A tryptophan sits on a strand of this N-acetyltransferase from Flavobacterium, in a site that mixes aromatic side chains with acidic strand residues and a loop rich in basic ones. The binder is a 75-residue minibinder. Every structure and every shift in binding described here is a computed prediction, with no measurement behind it.

Target sequence: MIAFPNKFVSLETERLLLKEISMQDLDFLFEIRNNEDNNRYIGRKKSSLEQVQQFITDRIEDFKAKRGIVWMIYDKESQQNIGSVCYWNFNSEAISAEIGYELASEFQGKGFMQEALSKVIDFGFNELNLQTIEAFTDEKNTASIKALEKFHFIQNTAFESDEVESLIMFTLTSTQL

Starting binder: MIEPFNFDIGWPMYQYEYDDGRYSIKILAGFVDYIRVTITNNETGRRTEVFFRAEDPDEVRERAEEVLEEFIEEE

Folding the sequences together gives this model.
């Protein structure tokens, strides 16, 4: 049984504060969505400010409806927003969720995403009671693949998509004891 | 059946029912540029899952309806 919380749970690491999405994140989300480097493997077209406002509103509603949890990642030293990580696509029958994550290009390669993922994966297994965490990424996104493999995600090689041929899937299953 | 929706690079996660609850339709627009549509026949447990690329909410809706129609027709 997935233990979806009634109140948002902020997380903290050595360098990072993971906070609930809000309208204070508007400028960051607008910039990251309109930066070509951040969109390379996502294929996302540029967004208007109004679309980003709606995105934030929808993510706040998603938490209330127990459909998703979005953490905005803040660097504690600079107090700047540097990315996001989320659980979504919850499946109560499989006791699973999909993890999504994004880091602004100028903050990549510094261990920030690994630090955030470590905390969020732990939360998923130990607080949400997930049995399986799924992740999808582009086969050419070596940074994402390396991050997933560091956390022992295993590629599901039986997964294929005819229309999105570059899409690959990874799973991480909890060790029960 | 499937109402117009706003989405962005994240999801909207839309869940609909069709034919008095016989079919469930779930539309997921993840953090990536693909859309995932899952159709389930709630009476038989038969299901399909289709991944496709789309950036326009109307295109997503139209394709999801197409997937549903094909799913029903193949029964």
């Amino acid at each position: 049984m997935i233990a979806f919380p009634n109140k948002f749970v902020s997380l903290e690491t050595e360098r990072l504060l993971l906070k609930e999405i809000s309208m204070q994140d508007l400028d960051f989300l607008f910039e990251i969505r309109n930066n070509e480097d951040n969109n390379r493997y996502i294929g996302r077209k540029k967004s208007s400010l109004e679309q980003v406002q709606q995105f934030i509103t929808d993510r706040i509603e998603d938490f209330k409806a127990k459909r998703g949890i979005v953490w905005m990642i803040y660097d504690k030293e600079s107090q700047q927003n540097i990315g996001s990580v989320c659980y979504w696509n919850f499946n109560s029958e499989a006791i699973s969720a999909e993890i999504g994550y994004e880091l602004a290009s100028e903050f990549q390669g510094k261990g920030f995403m690994q630090e955030a993922l470590s905390k969020v994966i732990d939360f998923g297994f130990n607080e949400l009671n997930l049995q399986t965490i799924e992740a999808f990424t582009d086969e050419k996104n070596t940074a994402s693949i390396k991050a997933l493999e560091k956390f022992h995600f295993i590629q599901n090689t039986a997964f294929e998509s005819d229309e999105v041929e570059s899409l690959i899937m990874f799973t991480l299953t909890s060790t029960q004891l | 059946m499937i109402e117009p929706f706003n989405f962005d690079i994240g999801w909207p996660m839309y869940q609909y029912e069709y034919d008095d609850g016989r079919y469930s339709i779930k539309i997921l627009a993840g953090f990536v540029d693909y859309i995932r549509v899952t159709i389930t026949n709630n009476e038989t447990g038969r299901r399909t899952e289709v991944f496709f690329r789309a950036e326009d909410p109307d295109e997503v809706r139209e394709r999801a309806e197409e997937v549903l129609e094909e799913f029903i027709e193949e029964e």

That tryptophan is the target's Trp88. Changed residues are always the binder's, and the partners they touch are the target's. The starting design is the current lead until a variant outranks it.

The first variant is Lys26→Arg + Arg36→His, on neighboring strands. Lys26 hydrogen-bonds to Asn89, while Arg36 forms a salt bridge with Glu98 and lies against Phe136. It ranks about level with the start and is not kept. Both new side chains only graze the target, and the binder shifts. The contacts do not explain why losing those bonds costs so little.

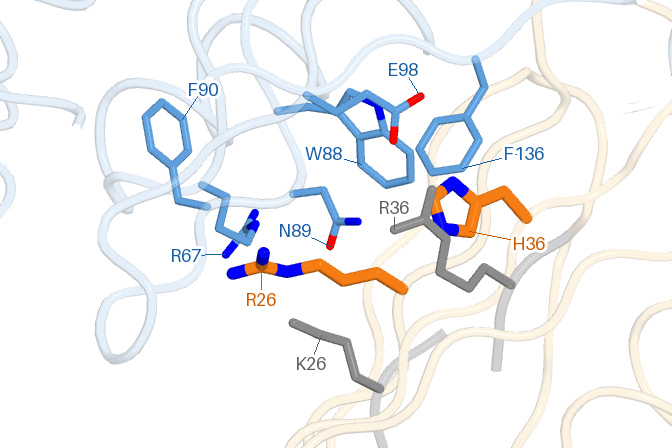
Arg36→His and Lys26→Arg near the target's Asn89, Glu98 and Phe136, with old side chains gray, new ones orange and target residues blue. Dashes in these pictures mark polar contacts in a single prediction; some don't hold up in repeat predictions, and the text doesn't count them.

Next comes Leu28→Phe + Arg36→Tyr + Arg53→Met. Leu28 rests on Trp88 and Asn89, Arg36 pairs with Glu98, and loop residue Arg53 touches Val164. The variant ranks worse. It cannot be placed reliably on the target, so there are no contacts to show which change is responsible.

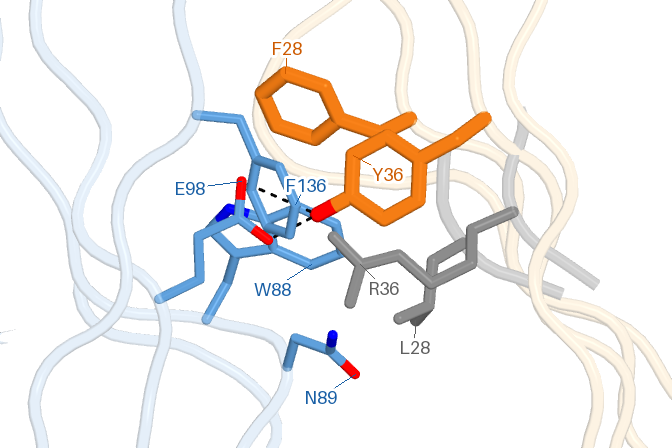
Arg36→Tyr and Leu28→Phe with the target's Trp88, Asn89, Glu98 and Phe136.

Ile9→Asp + Ala29→Trp alters a loop residue that brushes Arg33 and a strand residue that brushes Trp88. The ranking is essentially unchanged, and the start stays. Asp9 just reaches Gln51 and Trp29 finds no lasting partner, so the added charge and bulk seem to go unused.

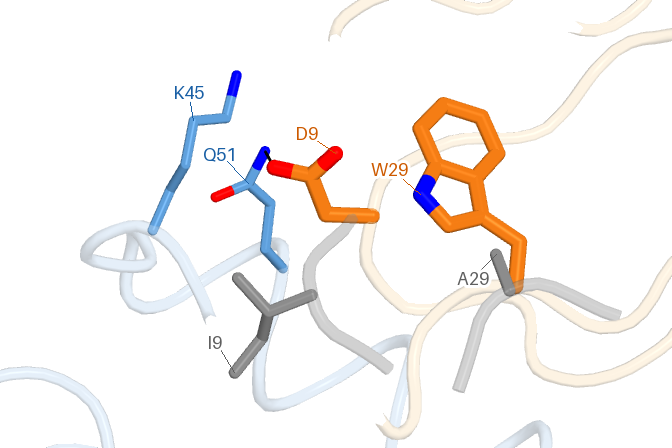
Ile9→Asp and Ala29→Trp with the target's Lys45 and Gln51, the old binder overlaid on the new pose.

In Met13→Gly + Tyr14→Ser + Thr48→Glu, all strand positions, only Met13 has a steady partner, Arg67. This ranks better and becomes the current lead. The backbone of Gly13 hydrogen-bonds to Arg59, Ser14 lightly touches Phe55 and Arg59, and Glu48 stays clear of the target. The binder resettles, with its Trp11 leaving Arg59 for Arg33 and its Phe31 gaining Trp88 and Tyr101. Trimming bulky side chains may permit the move, though no change is tested alone.

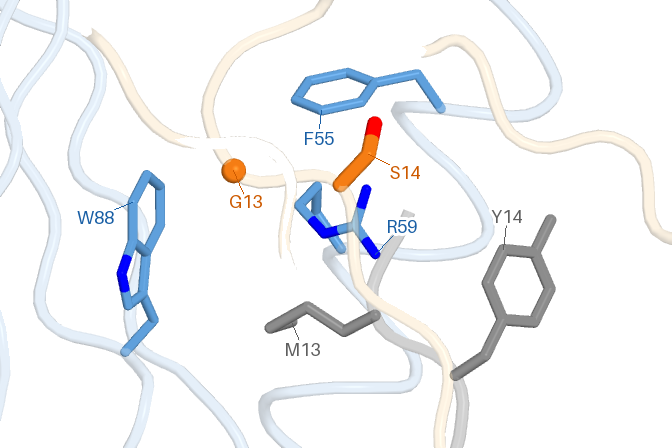
Met13→Gly and Tyr14→Ser with the target's Phe55, Arg59 and Trp88, the old binder overlaid on the new pose.

Asp8→Tyr + Phe31→Tyr + Phe51→Tyr follows. In the current lead, Asp8 forms a salt bridge with Arg33, Phe31 nestles among Cys86, Trp88, Gly100, Tyr101 and Glu102, and Phe51 covers Phe136, Phe159 and Leu167. The result ranks worse. Tyr8 trades the salt bridge for contact with Gln51 and Gln54. Tyr31 hydrogen-bonds to Ser84 but leaves Cys86 and Trp88, and Tyr51 slips off Phe136. The added hydroxyls may pull both rings from their nonpolar seats.

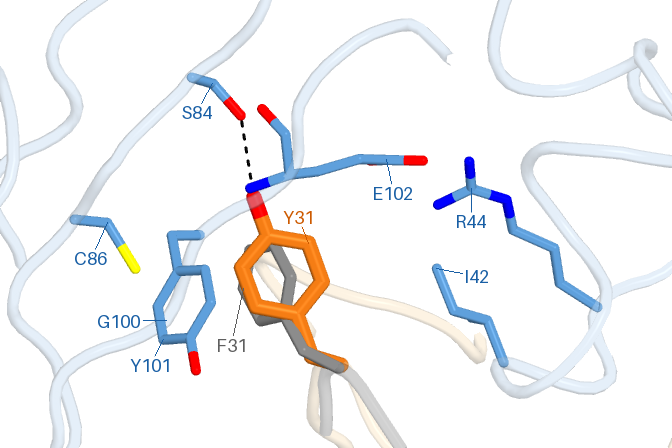
Phe31→Tyr with the target's Ser84, Cys86, Gly100, Tyr101 and Glu102.

Ser14→Lys + Arg36→Ser replaces a serine that skims Phe55 and Arg59, and an arginine that now bridges Glu98 and Glu134. It ranks worse, with no dependable pose. Serine cannot span those carboxylates, and lysine might be repelled by Arg59, but both explanations are conjecture.

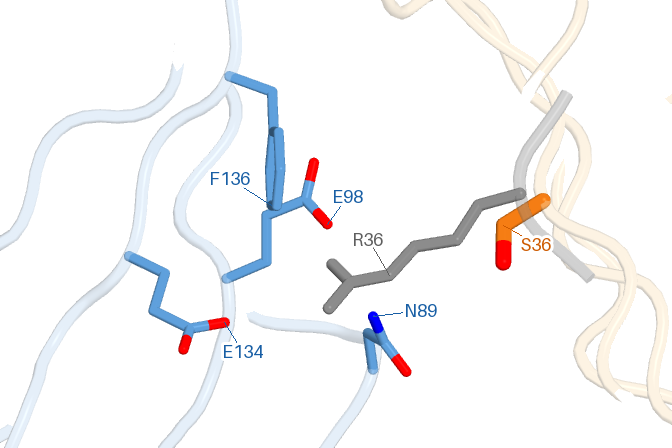
Arg36→Ser with the target's Asn89, Glu98, Glu134 and Phe136.

Asp8→Asn + Pro12→Lys + Phe51→Val changes the partner of Arg33, a loop proline lying against Arg44, and the ring over Phe136, Phe159 and Leu167. This variant ranks far worse, and its placement is uncertain. Valine probably underfills the aromatic patch, although the lost negative charge and a lysine beside Arg44 could also matter.

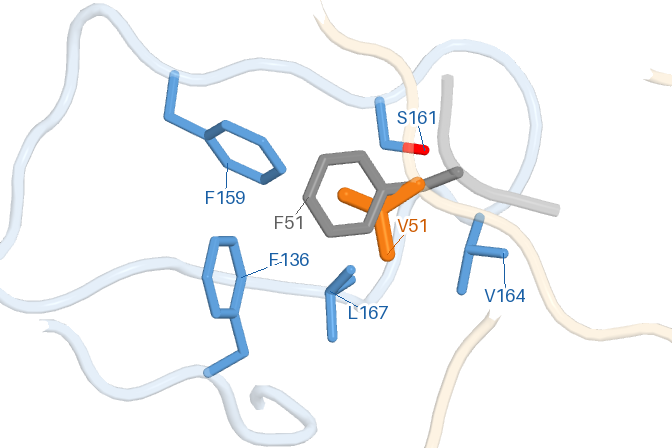
Phe51→Val with the target's Phe136, Phe159 and Leu167.

The next variant is Trp11→Asp + Val32→Leu + Arg36→Gln. Loop residue Trp11 touches Leu29, Arg33 and Phe55, Val32 touches Thr137, Asp138 and Leu167, and Arg36 holds its glutamates. It ranks worse than the current lead. Asp11 keeps Phe55 but lands near the like-charged Asp58. Leu32 gains a backbone hydrogen bond with Ile42 while losing Asp138 and Leu167, and Gln36 bonds only to Asn89. Poorer charge matching is a plausible cause.

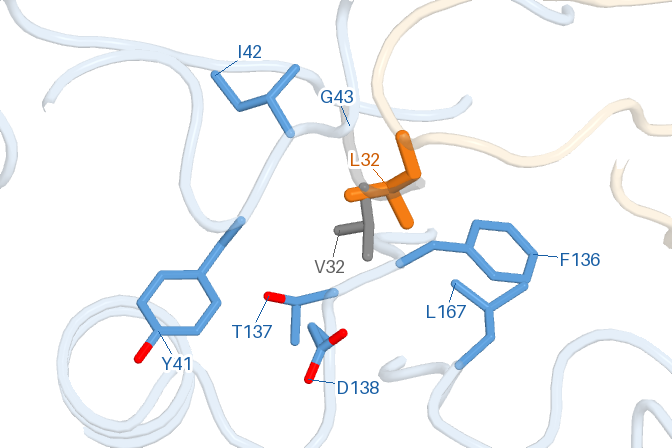
Val32→Leu with the target's Ile42, Thr137, Asp138 and Leu167.

Gly10→Asn + Ala29→Arg involves a loop glycine whose backbone bonds to Arg44 and the alanine at the edge of Trp88. The pair ranks better and is carried forward. Asn10 makes a backbone-to-backbone hydrogen bond with Arg44 and leans on Lys45. Arg29 reaches the backbone of Ile42, despite coming close to the positive Arg44. Elsewhere, the binder's Gln15 bonds to the backbone of Arg67. Bonds to exposed backbone likely help, and arginine can offer them from a long, flexible arm.

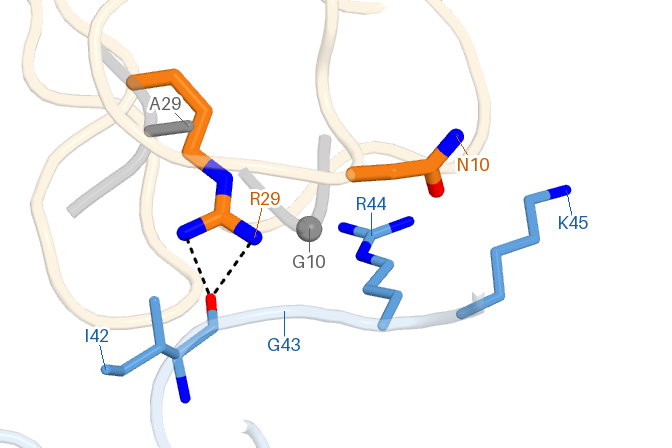
Gly10→Asn and Ala29→Arg with the target's Ile42, Gly43, Arg44 and Lys45.

Glu17→Arg + Asp33→Leu removes acidic residues, the first lying against Arg67 and the second salt-bridged to Arg44. The ranking comes out worse. Arg17 hardly meets Arg67, and Leu33 makes only a backbone hydrogen bond with Ile42. These target arginines seem to prefer negative neighbors.

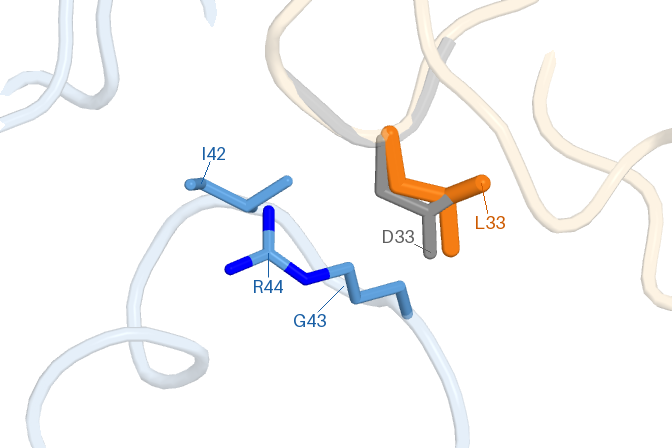
Asp33→Leu with the target's Ile42, Gly43 and Arg44.

With Leu28→Met + Phe52→Thr + Glu55→Met, the old residues rest on Trp88 and Asn89, lie against Glu163, and graze Arg44, respectively. The variant ranks far worse. Met28 keeps the same partners, Thr52 hydrogen-bonds to Glu163, and Met55 skims Gly43 and Lys45, which hardly explains so large a drop. The binder's Asn10 does lose its hold on Arg44 and Lys45, which may contribute.

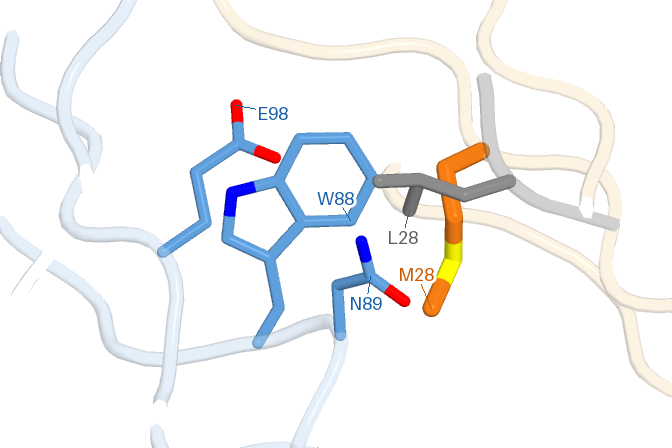
Leu28→Met with the target's Trp88, Asn89 and Glu98.

Lys26→Thr + Phe31→Leu + Thr40→Leu comes next. Lys26 now bonds to the backbone of Phe90, Phe31 contacts Ile42, Cys86, Trp88, Gly100 and Tyr101, and Thr40 brushes Glu93. It ranks far worse. Thr26 merely grazes Asn89, Leu31 retains only Gly100, and Leu40 has no steady partner. Leucine probably cannot fill the ring's pocket, nor threonine match the lysine's reach.

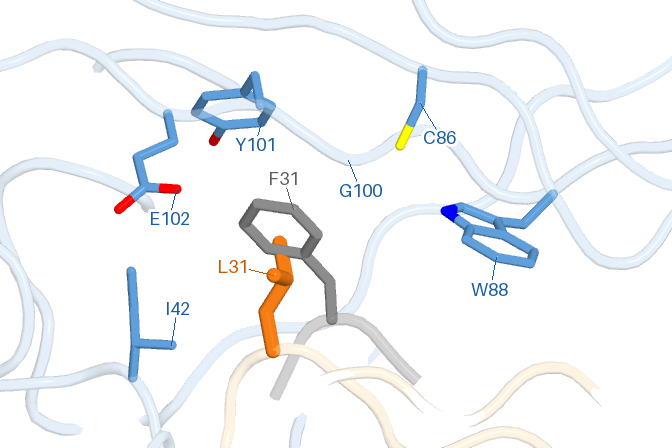
Phe31→Leu with the target's Ile42, Cys86, Trp88, Gly100 and Tyr101.

Trp11→Glu + Tyr34→His replaces two loop aromatics. Trp11 now lies along Arg33, Asn39, Ile42 and Gly43, bonding to Ser47 and the backbone of Lys45. Tyr34 bonds to Glu98 and touches Phe136, Val164 and Leu167. This variant ranks better and takes over as the current lead. Glu11 forms a salt bridge with Arg33 and touches Phe55, while His34 keeps Val164 and Leu167. The binder's Asn10 picks up the bonds to Lys45 and Ser47. Glutamate may reach Arg33 where the shorter aspartate did not, though the two are tried in different backgrounds.

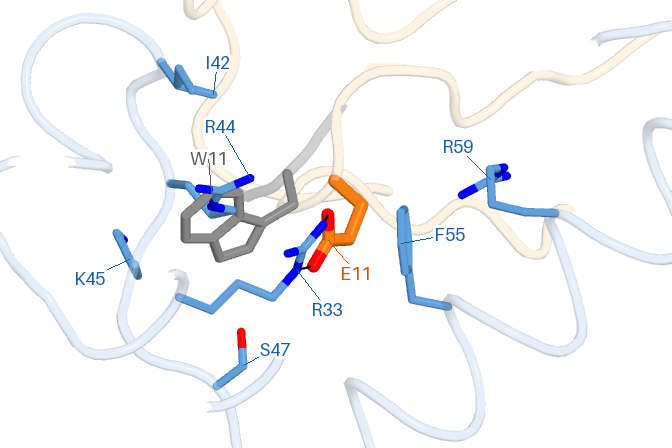
Trp11→Glu with the target's Arg33, Arg44, Lys45, Ser47 and Phe55.

In Asn6→Lys + Leu28→Gly + Ile72→Lys, loop residue Asn6 and helix residue Ile72 make no steady contact, while Leu28 still rests on Trp88 and Asn89. It ranks better, and all three changes are kept. Neither lysine engages the target, and Gly28 only just meets Trp88. The binder's Gln15 now lies on that ring, and its Glu11 adds a salt bridge with Arg44. Clearing space may help, consistent with the poorer variants carrying phenylalanine or methionine at 28, but the glycine's share is not isolated.

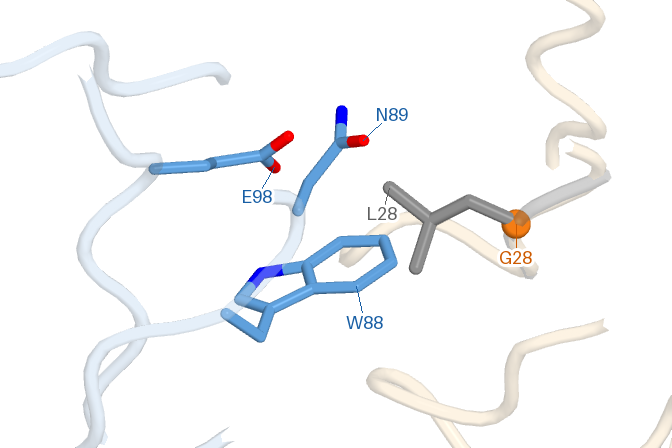
Leu28→Gly with the target's Trp88, Asn89 and Glu98.

Glu17→Tyr + Lys26→Tyr + His34→Val changes the residues that touch Arg67, the backbone of Phe90, and Val164 with Leu167. The outcome ranks far worse. Tyr17 and Val34 keep the old partners, and Tyr26 lies on Asn89 and bonds to its backbone. Lost charges may matter, but the contacts leave the size of the drop unexplained.

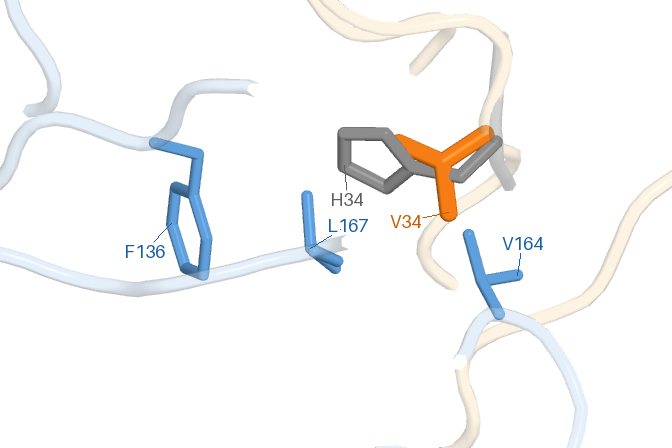
His34→Val with the target's Phe136, Val164 and Leu167.

The best design overall carries Asn6→Lys + Gly10→Asn + Trp11→Glu + Met13→Gly + Tyr14→Ser + Leu28→Gly + Ala29→Arg + Tyr34→His + Thr48→Glu + Ile72→Lys. It ranks far better than the start, and its interface is predicted with confidence.

Final binder: MIEPFKFDINEPGSQYEYDDGRYSIKIGRGFVDHIRVTITNNETGRREEVFFRAEDPDEVRERAEEVLEEFKEEE

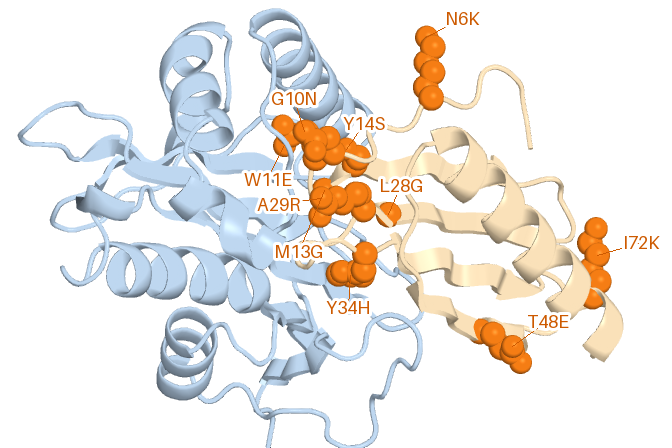
The final complex, with the target pale blue, the binder pale orange and side chains that differ from the start as orange spheres.

Since every change comes in a group, the preferences are inferences. The predictions favor phenylalanine at binder position 31, against the target's Cys86, Trp88 and Gly100, and at 51, against Phe136, Phe159 and Leu167. Val32 and His34 extend that nonpolar contact around Leu167. They favor glutamate at 11 for the target's Arg33 and Arg44, glutamate at 17 beside Arg67, and arginine at 36 for Glu98 and Glu134, although a variant with histidine there holds level. Exposed target backbone suits hydrogen-bond donors, with Asn10 at Lys45, Arg29 at Ile42 and Gly43, Gln15 at Arg67 and Lys26 at Phe90. Small residues appear to suit 13, 14 and 28. The predictions disfavor variants that shrink or hydroxylate the phenylalanines at 31 and 51, add bulk at 28, or strip the negative charge from binder positions 17 and 33.